# Designing a nanobody against a HAT dimerisation domain

A tryptophan, with the largest side chain a protein can offer, sits on a mostly helical surface among tyrosines, methionines and acidic residues. This is our site, on the HAT C-terminal dimerisation domain-containing protein of Rhizophagus irregularis. What should a nanobody bring to it?

The target sequence: MDSEIRQKINREVRNNVLSEEFWEMANLITKFLEPMVVALKLFESDSSTLSTVYSNFKKLMNKVSEISCNFSDNIQQLIQKRWEYSYHPVMMVAYMLDPRFLEESKDADIEAIGYTEFTEFANKRFGREESIKLFAELVTFRQKNSPYDNETIWLSSSVLNSSIWWQTWPKSELQQLAIKILSILMSSAAAERKFSTFGFIHNKIRNRLQNDRVKKLVFIYGNLWIHKGV

The starting nanobody: QVQLQESGGGLVQAGGSLRLSCAASGNTFTRYAMGWYRQAPGKEREFVAAIYSSGTTYYADSVKGRFTISRDNAKNTVYLQMNSLKPEDTAVYYCASIRFFYWGQGTQVTVSS

Predicted starting complex, target first:
């Protein structure tokens, strides 16, 4: 039996535990992990949608960027790489259509990117003429201009599921798109239905990353970035 | 990791031209949809132009016909050619990866009357 190795291991562990620098690092890592754990719990909720996933990822990046330390950039890069692996344009489309996130998505950098991404998504899926019509309706919706000017309907966004909320407006192409996209769930029980829904989205417009996008969405849904066995 | 660096800003008289460049580090540039955004003092950041890997381009109404976005994938660079500049175009101009939240640090464009 090698007691010298055991003593060396025990001394190394004790020195780390007693180190003020160790506990400072543990505190900072905990501050990074806490918002990730919150986001992961949302991903496992039956009510988690693509728009909620997008919103919480943005909040996660914001919270991480507020932490001043030398390795904050490294953590942000790891989170950003996971996002690049997991991102699908339909997430931004859902975010732009969700009344719960309307005000937060009006931030100028987010809204500018959102309009750009929506236009590309719609153009690829429906062609140029239909995408112009959809974009015009999107702007009208986001500005709450007629027909989207019923204040009581807007107030109900805090209590109605966002897909159901969209059903309260007159039938339109944007409305039908919103109902479908906002009903996509991230829960494990909905994995096969998400493939069917993504099949609808993919059938008209394919790109060379289509299979990778489906795998990324299933990965977000079925497995956790940070914590094994969650 | 991807870093974006803008260049080519400066002072120019109204009616003049500038060409902005955005150099990207990293070997995956060809997969990025790239855009130019700008922020005037006291204003919110606004969209200027975007170019997707397909070559499809989009422009803000305020710059259509005056500005041209292009990309050179061999040089990992996105360009914004700005013609017929107006004092209203005065802003910090940012290059961005549209889908992946990479932003440049910005380059100042000032258009004097």
């Amino acid at each position: 039996m090698d007691s010298e190795i055991r003593q060396k291991i025990n001394r190394e562990v004790r020195n780390n535990v007693l180190s003020e620098e160790f506990w400072e690092m543990a505190n900072l890592i905990t501050k990074f992990l806490e918002p990730m754990v919150v986001a992961l719990k949302l991903f496992e909720s039956d009510s988690s949608t693509l728009s909620t996933v997008y919103s919480n990822f943005k909040k996660l990046m914001n919270k991480v960027s507020e932490i001043s330390c030398n390795f904050s950039d490294n953590i942000q890069q790891l989170i950003q790489k996971r996002w690049e692996y997991s991102y699908h344009p339909v997430m931004m489309v859902a975010y732009m259509l969700d009344p719960r996130f309307l005000e937060e998505s009006k931030d100028a950098d987010i809204e500018a990117i959102g309009y750009t991404e929506f236009t590309e998504f719609a153009n690829k899926r429906f062609g140029r003429e239909e995408s112009i019509k959809l974009f015009a309706e999107l702007v009208t919706f986001r500005q709450k201009n007629s027909p989207y000017d019923n204040e009581t309907i807007w107030l109900s966004s805090s209590v109605l599921n966002s897909s159901i909320w969209w059903q309260t407006w007159p039938k339109s192409e944007l409305q039908q798109l919103a109902i479908k996209i906002l009903s996509i769930l991230m829960s494990s029980a909905a994995a096969e239905r998400k493939f069917s829904t993504f099949g609808f989205i993919h059938n008209k417009i394919r790109n060379r990353l289509q299979n990778d996008r489906v795998k990324k969405l299933v990965f977000i849904y079925g497995n956790l970035w940070i914590h094994k066995g969650v | 990791q991807v870093q974006l660096q803008e260049s080519g800003g400066g002072l120019v008289q109204a009616g003049g031209s500038l060409r902005l460049s955005c150099a990207a580090s990293g070997n995956t540039f060809t997969r990025y949809a790239m855009g130019w955004y700008r922020q005037a003092p006291g204003k919110e950041r606004e969209f200027v132009a975007a170019i997707y890997s397909s070559g499809t381009t989009y422009y803000a109404d305020s710059v259509k016909g005056r500005f041209t976005i292009s990309r050179d994938n061999a040089k990992n660079t996105v360009y914004l050619q700005m013609n017929s500049l107006k004092p209203e175009d005065t802003a910090v101009y940012y290059c961005a990866s549209i889908r992946f939240f990479y932003w440049g640090q910005g380059t100042q464009v000032t258009v004097s009357s």

Every structure and outcome here is a model's prediction, and none is measured. Numbering is sequential along each chain, without an antibody scheme. Each step edits the parent sequence, the best nanobody so far. That is initially the starting design, which has no reliable placement on the target.

## 1. A50M, I98V and F101L

How would you characterise the predicted effect of A50M in CDR2 with I98V and F101L in CDR3? Binding is predicted to weaken. These edits trade one hydrophobic side chain for another, and neither design docks convincingly, so contacts offer no explanation. The parent sequence stays.

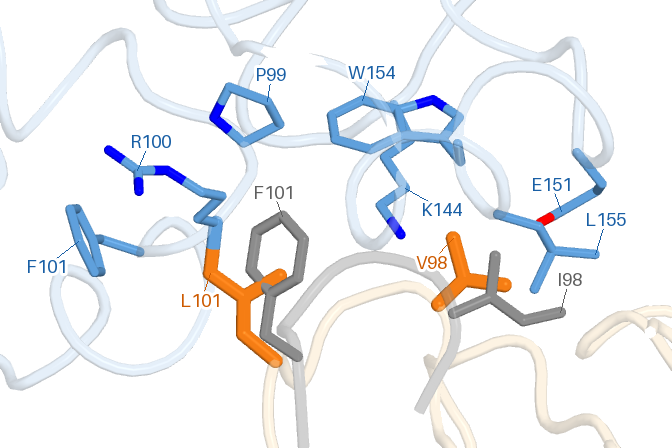
F101L and I98V near target Pro99, Arg100 and Trp154, with the old binder laid onto the new pose, old side chains gray, new ones orange and target residues blue. The close-ups each come from a single predicted structure, whose polar contacts are dashed; the text counts only contacts that most of the models share.

## 2. F100I

True or false: F100I in CDR3 should favor binding? False; it is predicted to disfavor it. An aromatic ring becomes a branched aliphatic group, but with the binder still unplaced, we cannot say why that hurts. The edit is dropped.

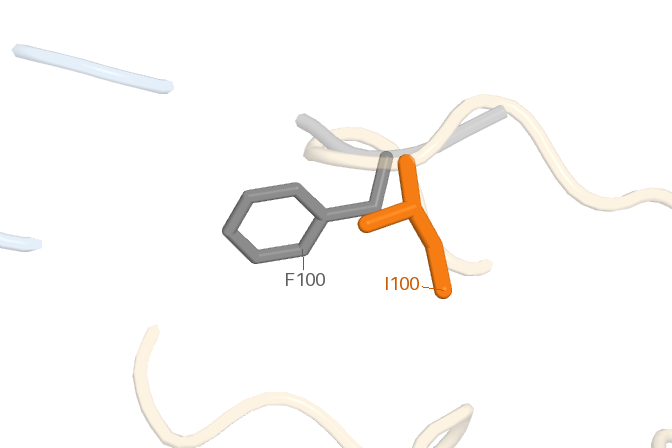
F100I, with the old binder laid onto the new pose and no target residue close enough to draw.

## 3. Y52S, T56I and I98T

Would Y52S and T56I in CDR2, with I98T in CDR3, change binding? Yes, it is predicted to be far stronger, and all three edits carry forward.

A credible interface now appears. Binder Ser52 hydrogen-bonds to target Glu120, and binder Ile56 lies against target Thr119 and Asn123. Binder Thr98 hydrogen-bonds to target Tyr87 while nestling against Met92 and Ile113. Threonine's hydroxyl and methyl seem suited to that mixed patch, though no edit can claim the gain alone.

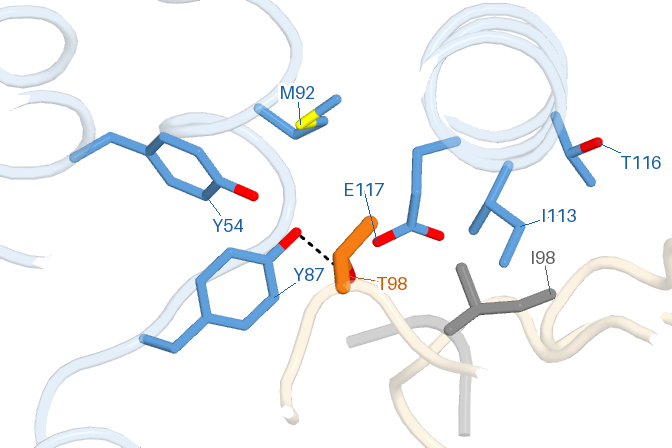
I98T among target Tyr54, Tyr87, Met92 and Ile113.

## 4. I51H

What outcome do you expect from I51H in CDR2? Predicted binding is severely impaired, and we keep isoleucine. Both side chains only graze target Thr116, so the contacts do not explain the loss. This position usually faces a nanobody's core, where polar histidine may unsettle the loop.

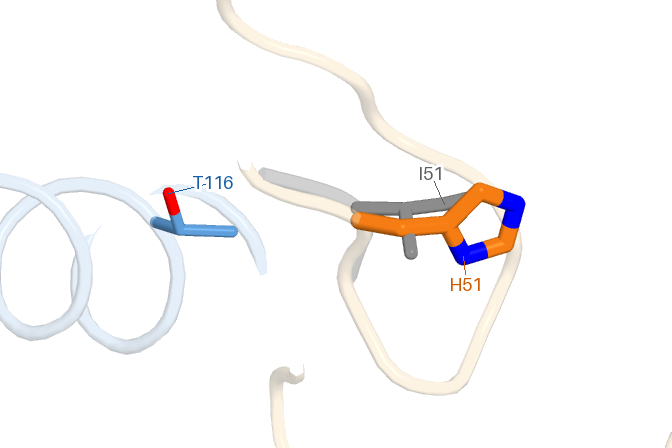
I51H beside target Thr116.

## 5. Y32L and T98K

True or false: Y32L in CDR1 with T98K in CDR3 should help binding? False; the prediction is much worse, and both are discarded.

In the parent sequence, binder Tyr32 leans on target Tyr87 and hydrogen-bonds to the Glu84 backbone. Leucine cannot supply that hydroxyl, and lysine brings length and charge to Thr98's partly hydrophobic niche. Either could explain why the variant no longer docks reliably.

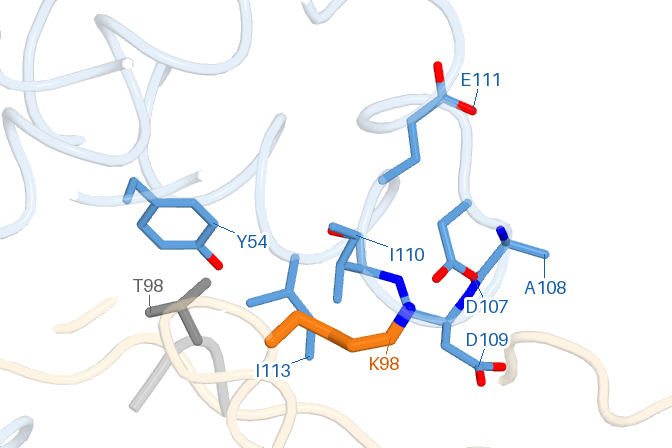
T98K near target Tyr54, Asp109 and Ile113, with the variant laid onto the earlier pose.

## 6. G26D, S52Y and T98Q

Would G26D in CDR1, together with S52Y and T98Q, alter binding? Yes, it is predicted to be much weaker, so the parent sequence stands.

Binder Gly26 has no lasting target contact, but Ser52 and Thr98 hydrogen-bond to target Glu120 and Tyr87. Their replacements can also form hydrogen bonds, yet the model finds no dependable placement. Extra bulk is a plausible cause.

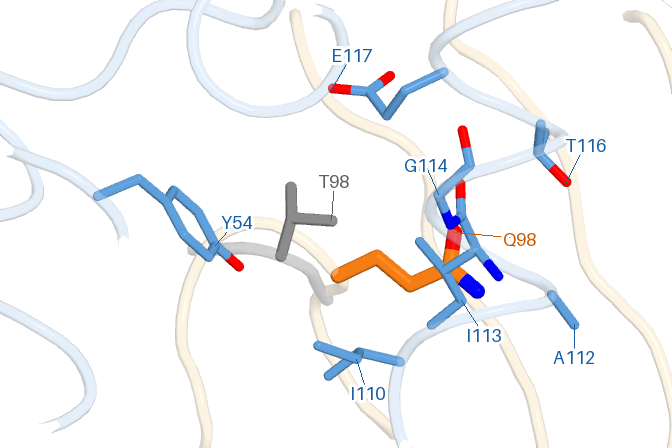
T98Q near target Tyr54, Ile113 and Glu117, with the variant laid onto the earlier pose.

## 7. R31K, S52D and Y102E

How should R31K in CDR1, S52D in CDR2 and Y102E in CDR3 fare? Predicted binding falls sharply, and none is kept.

Binder Arg31 only brushes target Pro89, whereas binder Tyr102 hydrogen-bonds to target Gln77 and rests on Gln80. Glutamate removes that ring, while aspartate at 52 would face target Glu120, like charge against like. The variant has no trustworthy pose, so these remain suspicions.

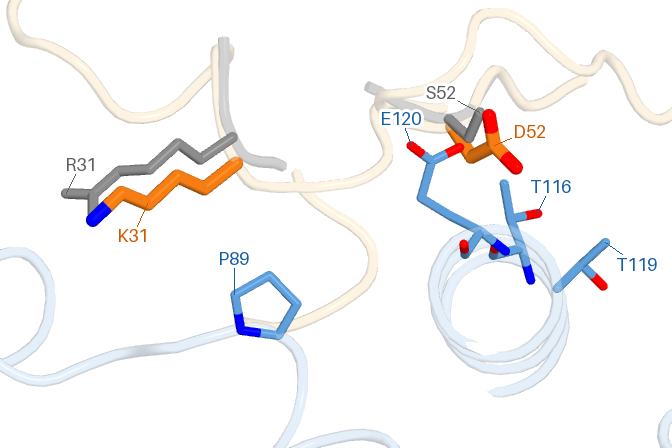
S52D and R31K near target Pro89, Thr116 and Glu120, with the variant laid onto the earlier pose.

## 8. S52T

True or false: S52T alone should favor binding? False; it is predicted to disfavor it heavily, and serine stays.

Threonine retains the hydroxyl that serine offers target Glu120 and adds only a methyl group, yet reliable docking is lost. We can infer a tight space, which also fits the results with tyrosine and aspartate here.

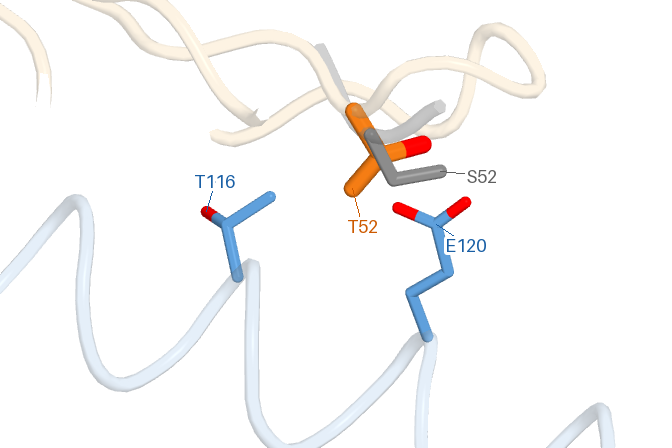
S52T beside target Thr116 and Glu120.

## 9. R99Y

Would R99Y in CDR3 make the nanobody bind any differently? Yes, far more strongly in the prediction, and it joins the parent sequence.

Binder Arg99 forms a salt bridge with target Glu84 and a backbone hydrogen bond to Gln80. Tyrosine gives up the bridge but keeps that bond, adds another to target Trp83, and settles against Trp83, Glu84 and Tyr87. Aromatic packing here appears to be worth more than an exposed charge pair. Elsewhere, binder Ala50 gains contact with target Ile113, while binder Tyr58 lets go of target Thr116 and Thr119.

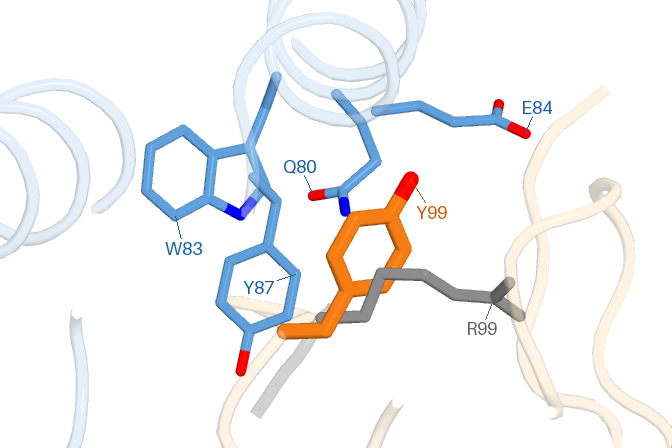
R99Y among target Gln80, Trp83, Glu84 and Tyr87.

## 10. S52N, T98Y and Y102L

How would you describe the effect of S52N, T98Y and Y102L? Binding is predicted to suffer greatly, and we discard them.

Binder Thr98 by now hydrogen-bonds to target Tyr87 and Glu117 and, through the backbone, Tyr54. A large ring probably cannot fit there. Asparagine also enlarges position 52, and leucine replaces the ring lying on target Gln80. With no credible pose, we cannot divide the blame.

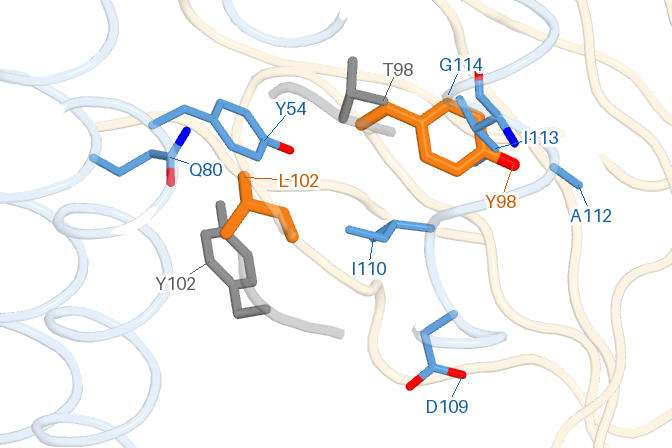
T98Y and Y102L near target Tyr54, Gln80 and Ile113, with the variant laid onto the earlier pose.

## 11. A33S, S54G and Y99P

True or false: A33S in CDR1, S54G in CDR2 and Y99P in CDR3 should improve binding? False; predicted binding declines, and the parent sequence remains.

Binder Ser33 adds side-chain hydrogen bonds to target Thr116 and Glu117, and binder Gly54 reaches target Glu120 through the backbone in place of serine's hydroxyl. Binder Pro99 still meets target Trp83 and Tyr87 but loses the backbone bonds to Gln80 and Trp83, which may outweigh the additions.

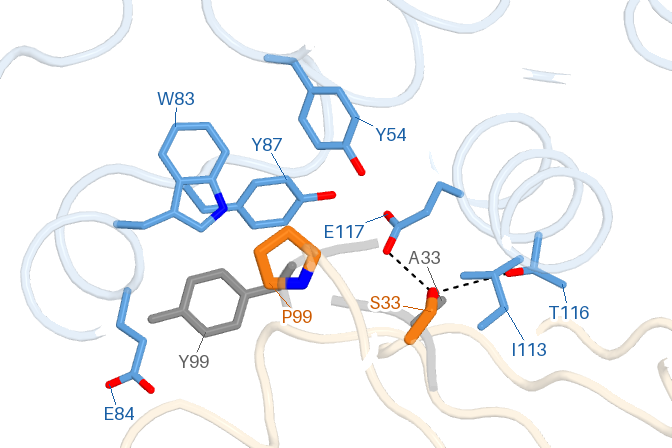
Y99P and A33S with target Trp83, Tyr87, Thr116 and Glu117.

## 12. S54G and Y99P

Would S54G and Y99P, without A33S, change binding? Yes, it is again predicted to weaken, and the pair is dropped.

The pose shifts, and binder Gly54 now only skims target Glu120. Binder Pro99 gains a backbone bond to target Tyr54, but tyrosine's bonds to Gln80 and Trp83 are gone. Evidently the loss does not require A33S.

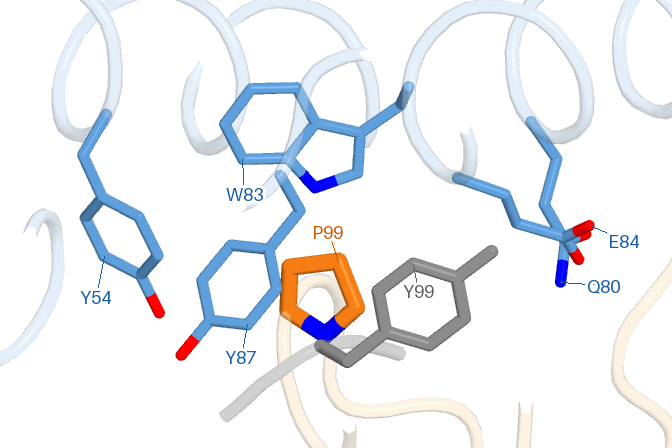
Y99P among target Tyr54, Gln80, Trp83 and Tyr87.

## 13. S54G and Y102F

What do you expect from S54G paired with Y102F? Predicted binding improves, and both edits carry forward.

Binder Gly54 gives up serine's hydrogen bond to target Glu120. At binder position 102, the ring moves from target Gln80 to Met61, Asn62 and Ser65, where losing the hydroxyl may ease packing against methionine. Binder Gln3 now hydrogen-bonds to target Gln80, and binder Arg31 engages target Glu84 and Tyr87. Neither edit is tested alone.

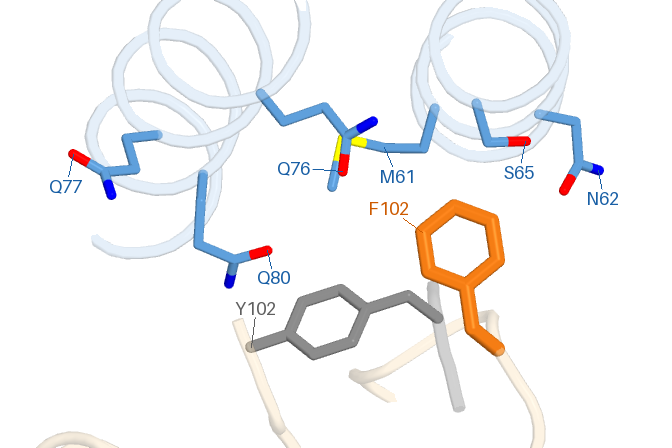
Y102F with target Met61, Asn62, Ser65 and Gln80.

## 14. Y99P

True or false: Y99P by itself should favor binding? False; the predicted loss is large, and tyrosine stays.

Proline touches target Tyr54, Trp83 and Tyr87 and makes a backbone bond to Tyr54, but forfeits tyrosine's hydrogen bonds to Gln80, Trp83 and Glu84. It has no hydroxyl, aromatic ring or backbone NH, which plausibly explains the cost. Binder Thr98 also loses its bond to target Tyr54.

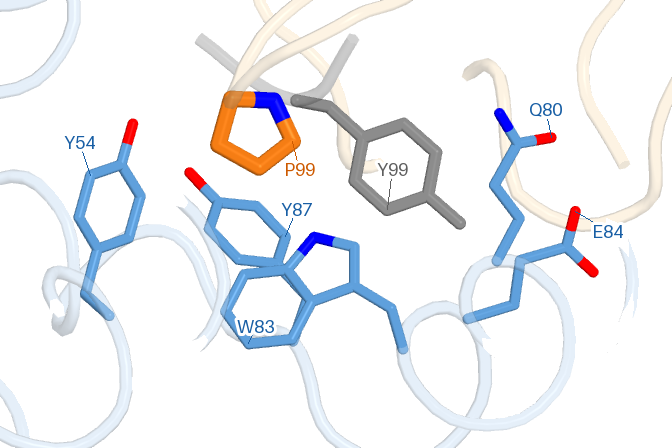
Y99P beside target Tyr54, Trp83, Glu84 and Tyr87.

## 15. Y32F, Y99P and F100I

Would Y99P with Y32F and F100I bind differently from the parent sequence? Yes, more weakly in the prediction, so none is adopted.

Binder Phe32 extends its contact from target Tyr87 to Trp83 and Glu84. Binder Ile100 reaches target Asp109 and Ile113, where phenylalanine merely brushed Gln80. This packing may explain why the loss is milder than with Y99P alone, but Tyr99's hydrogen bonds are still missing.

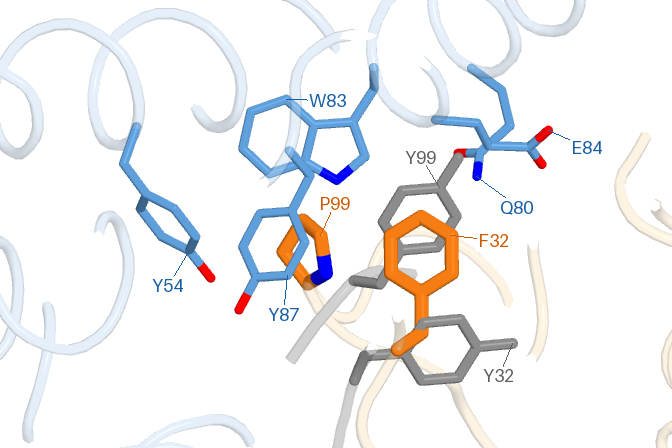
Y99P and Y32F with target Tyr54, Trp83, Glu84 and Tyr87.

## 16. A33S, Y58G and F102Y

How would you characterise A33S, Y58G in CDR2 and F102Y together? Binding is predicted to be impaired, and the parent sequence holds.

Binder Ser33 adds hydrogen bonds to target Glu117, and glycine removes binder Tyr58's faint contact with target Thr116. Binder Tyr102 leaves target Met61, Asn62 and Ser65 for Gln77 and Gln80. That fits a preference for phenylalanine, although the other edits may contribute.

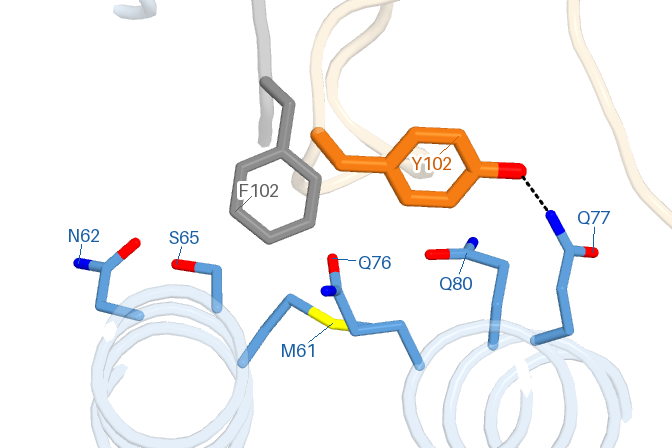
F102Y with target Met61, Ser65, Gln77 and Gln80.

## What does this target want?

The best design carries Y52S, S54G, T56I, I98T, R99Y and Y102F. It has a confidently modelled interface and is predicted to bind far better than the start.

Its sequence: QVQLQESGGGLVQAGGSLRLSCAASGNTFTRYAMGWYRQAPGKEREFVAAISSGGITYYADSVKGRFTISRDNAKNTVYLQMNSLKPEDTAVYYCASTYFFFWGQGTQVTVSS

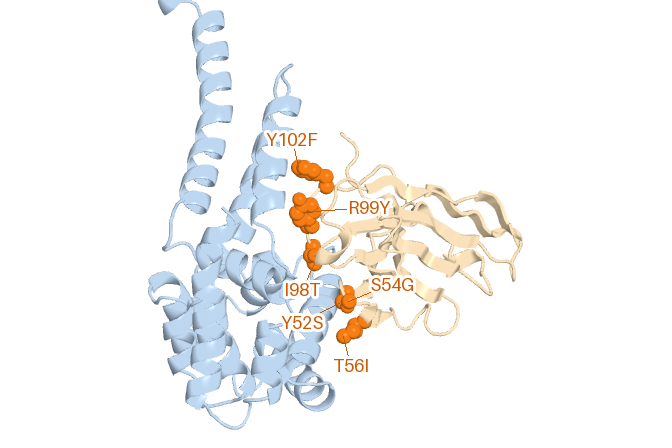
The whole final complex, with the target pale blue, the binder pale orange and side chains that differ from the start as orange spheres.

The predictions favor an aromatic CDR3. Binder Tyr99 lies against target Trp83, Glu84 and Tyr87, Phe101 against target Tyr54, Lys58, Met61 and Trp83, and Phe102 against target Met61, Asn62 and Ser65. They also favor small hydroxyl-bearing side chains: binder Ser52 for target Glu120, and binder Thr98 for target Tyr87, beside Met92 and Ile113.

Around these, binder Arg31 and Tyr32 flank target Tyr87, binder Ile56 covers target Thr119 and Glu120, and the binder's framework Tyr37 and Trp103 hydrogen-bond to target Asp109.

The clearest predicted penalties come from threonine at binder position 52, histidine at 51 and proline at 99. Other bulky or charged residues at 52 and 98 also look best avoided, although they are tested only alongside other edits.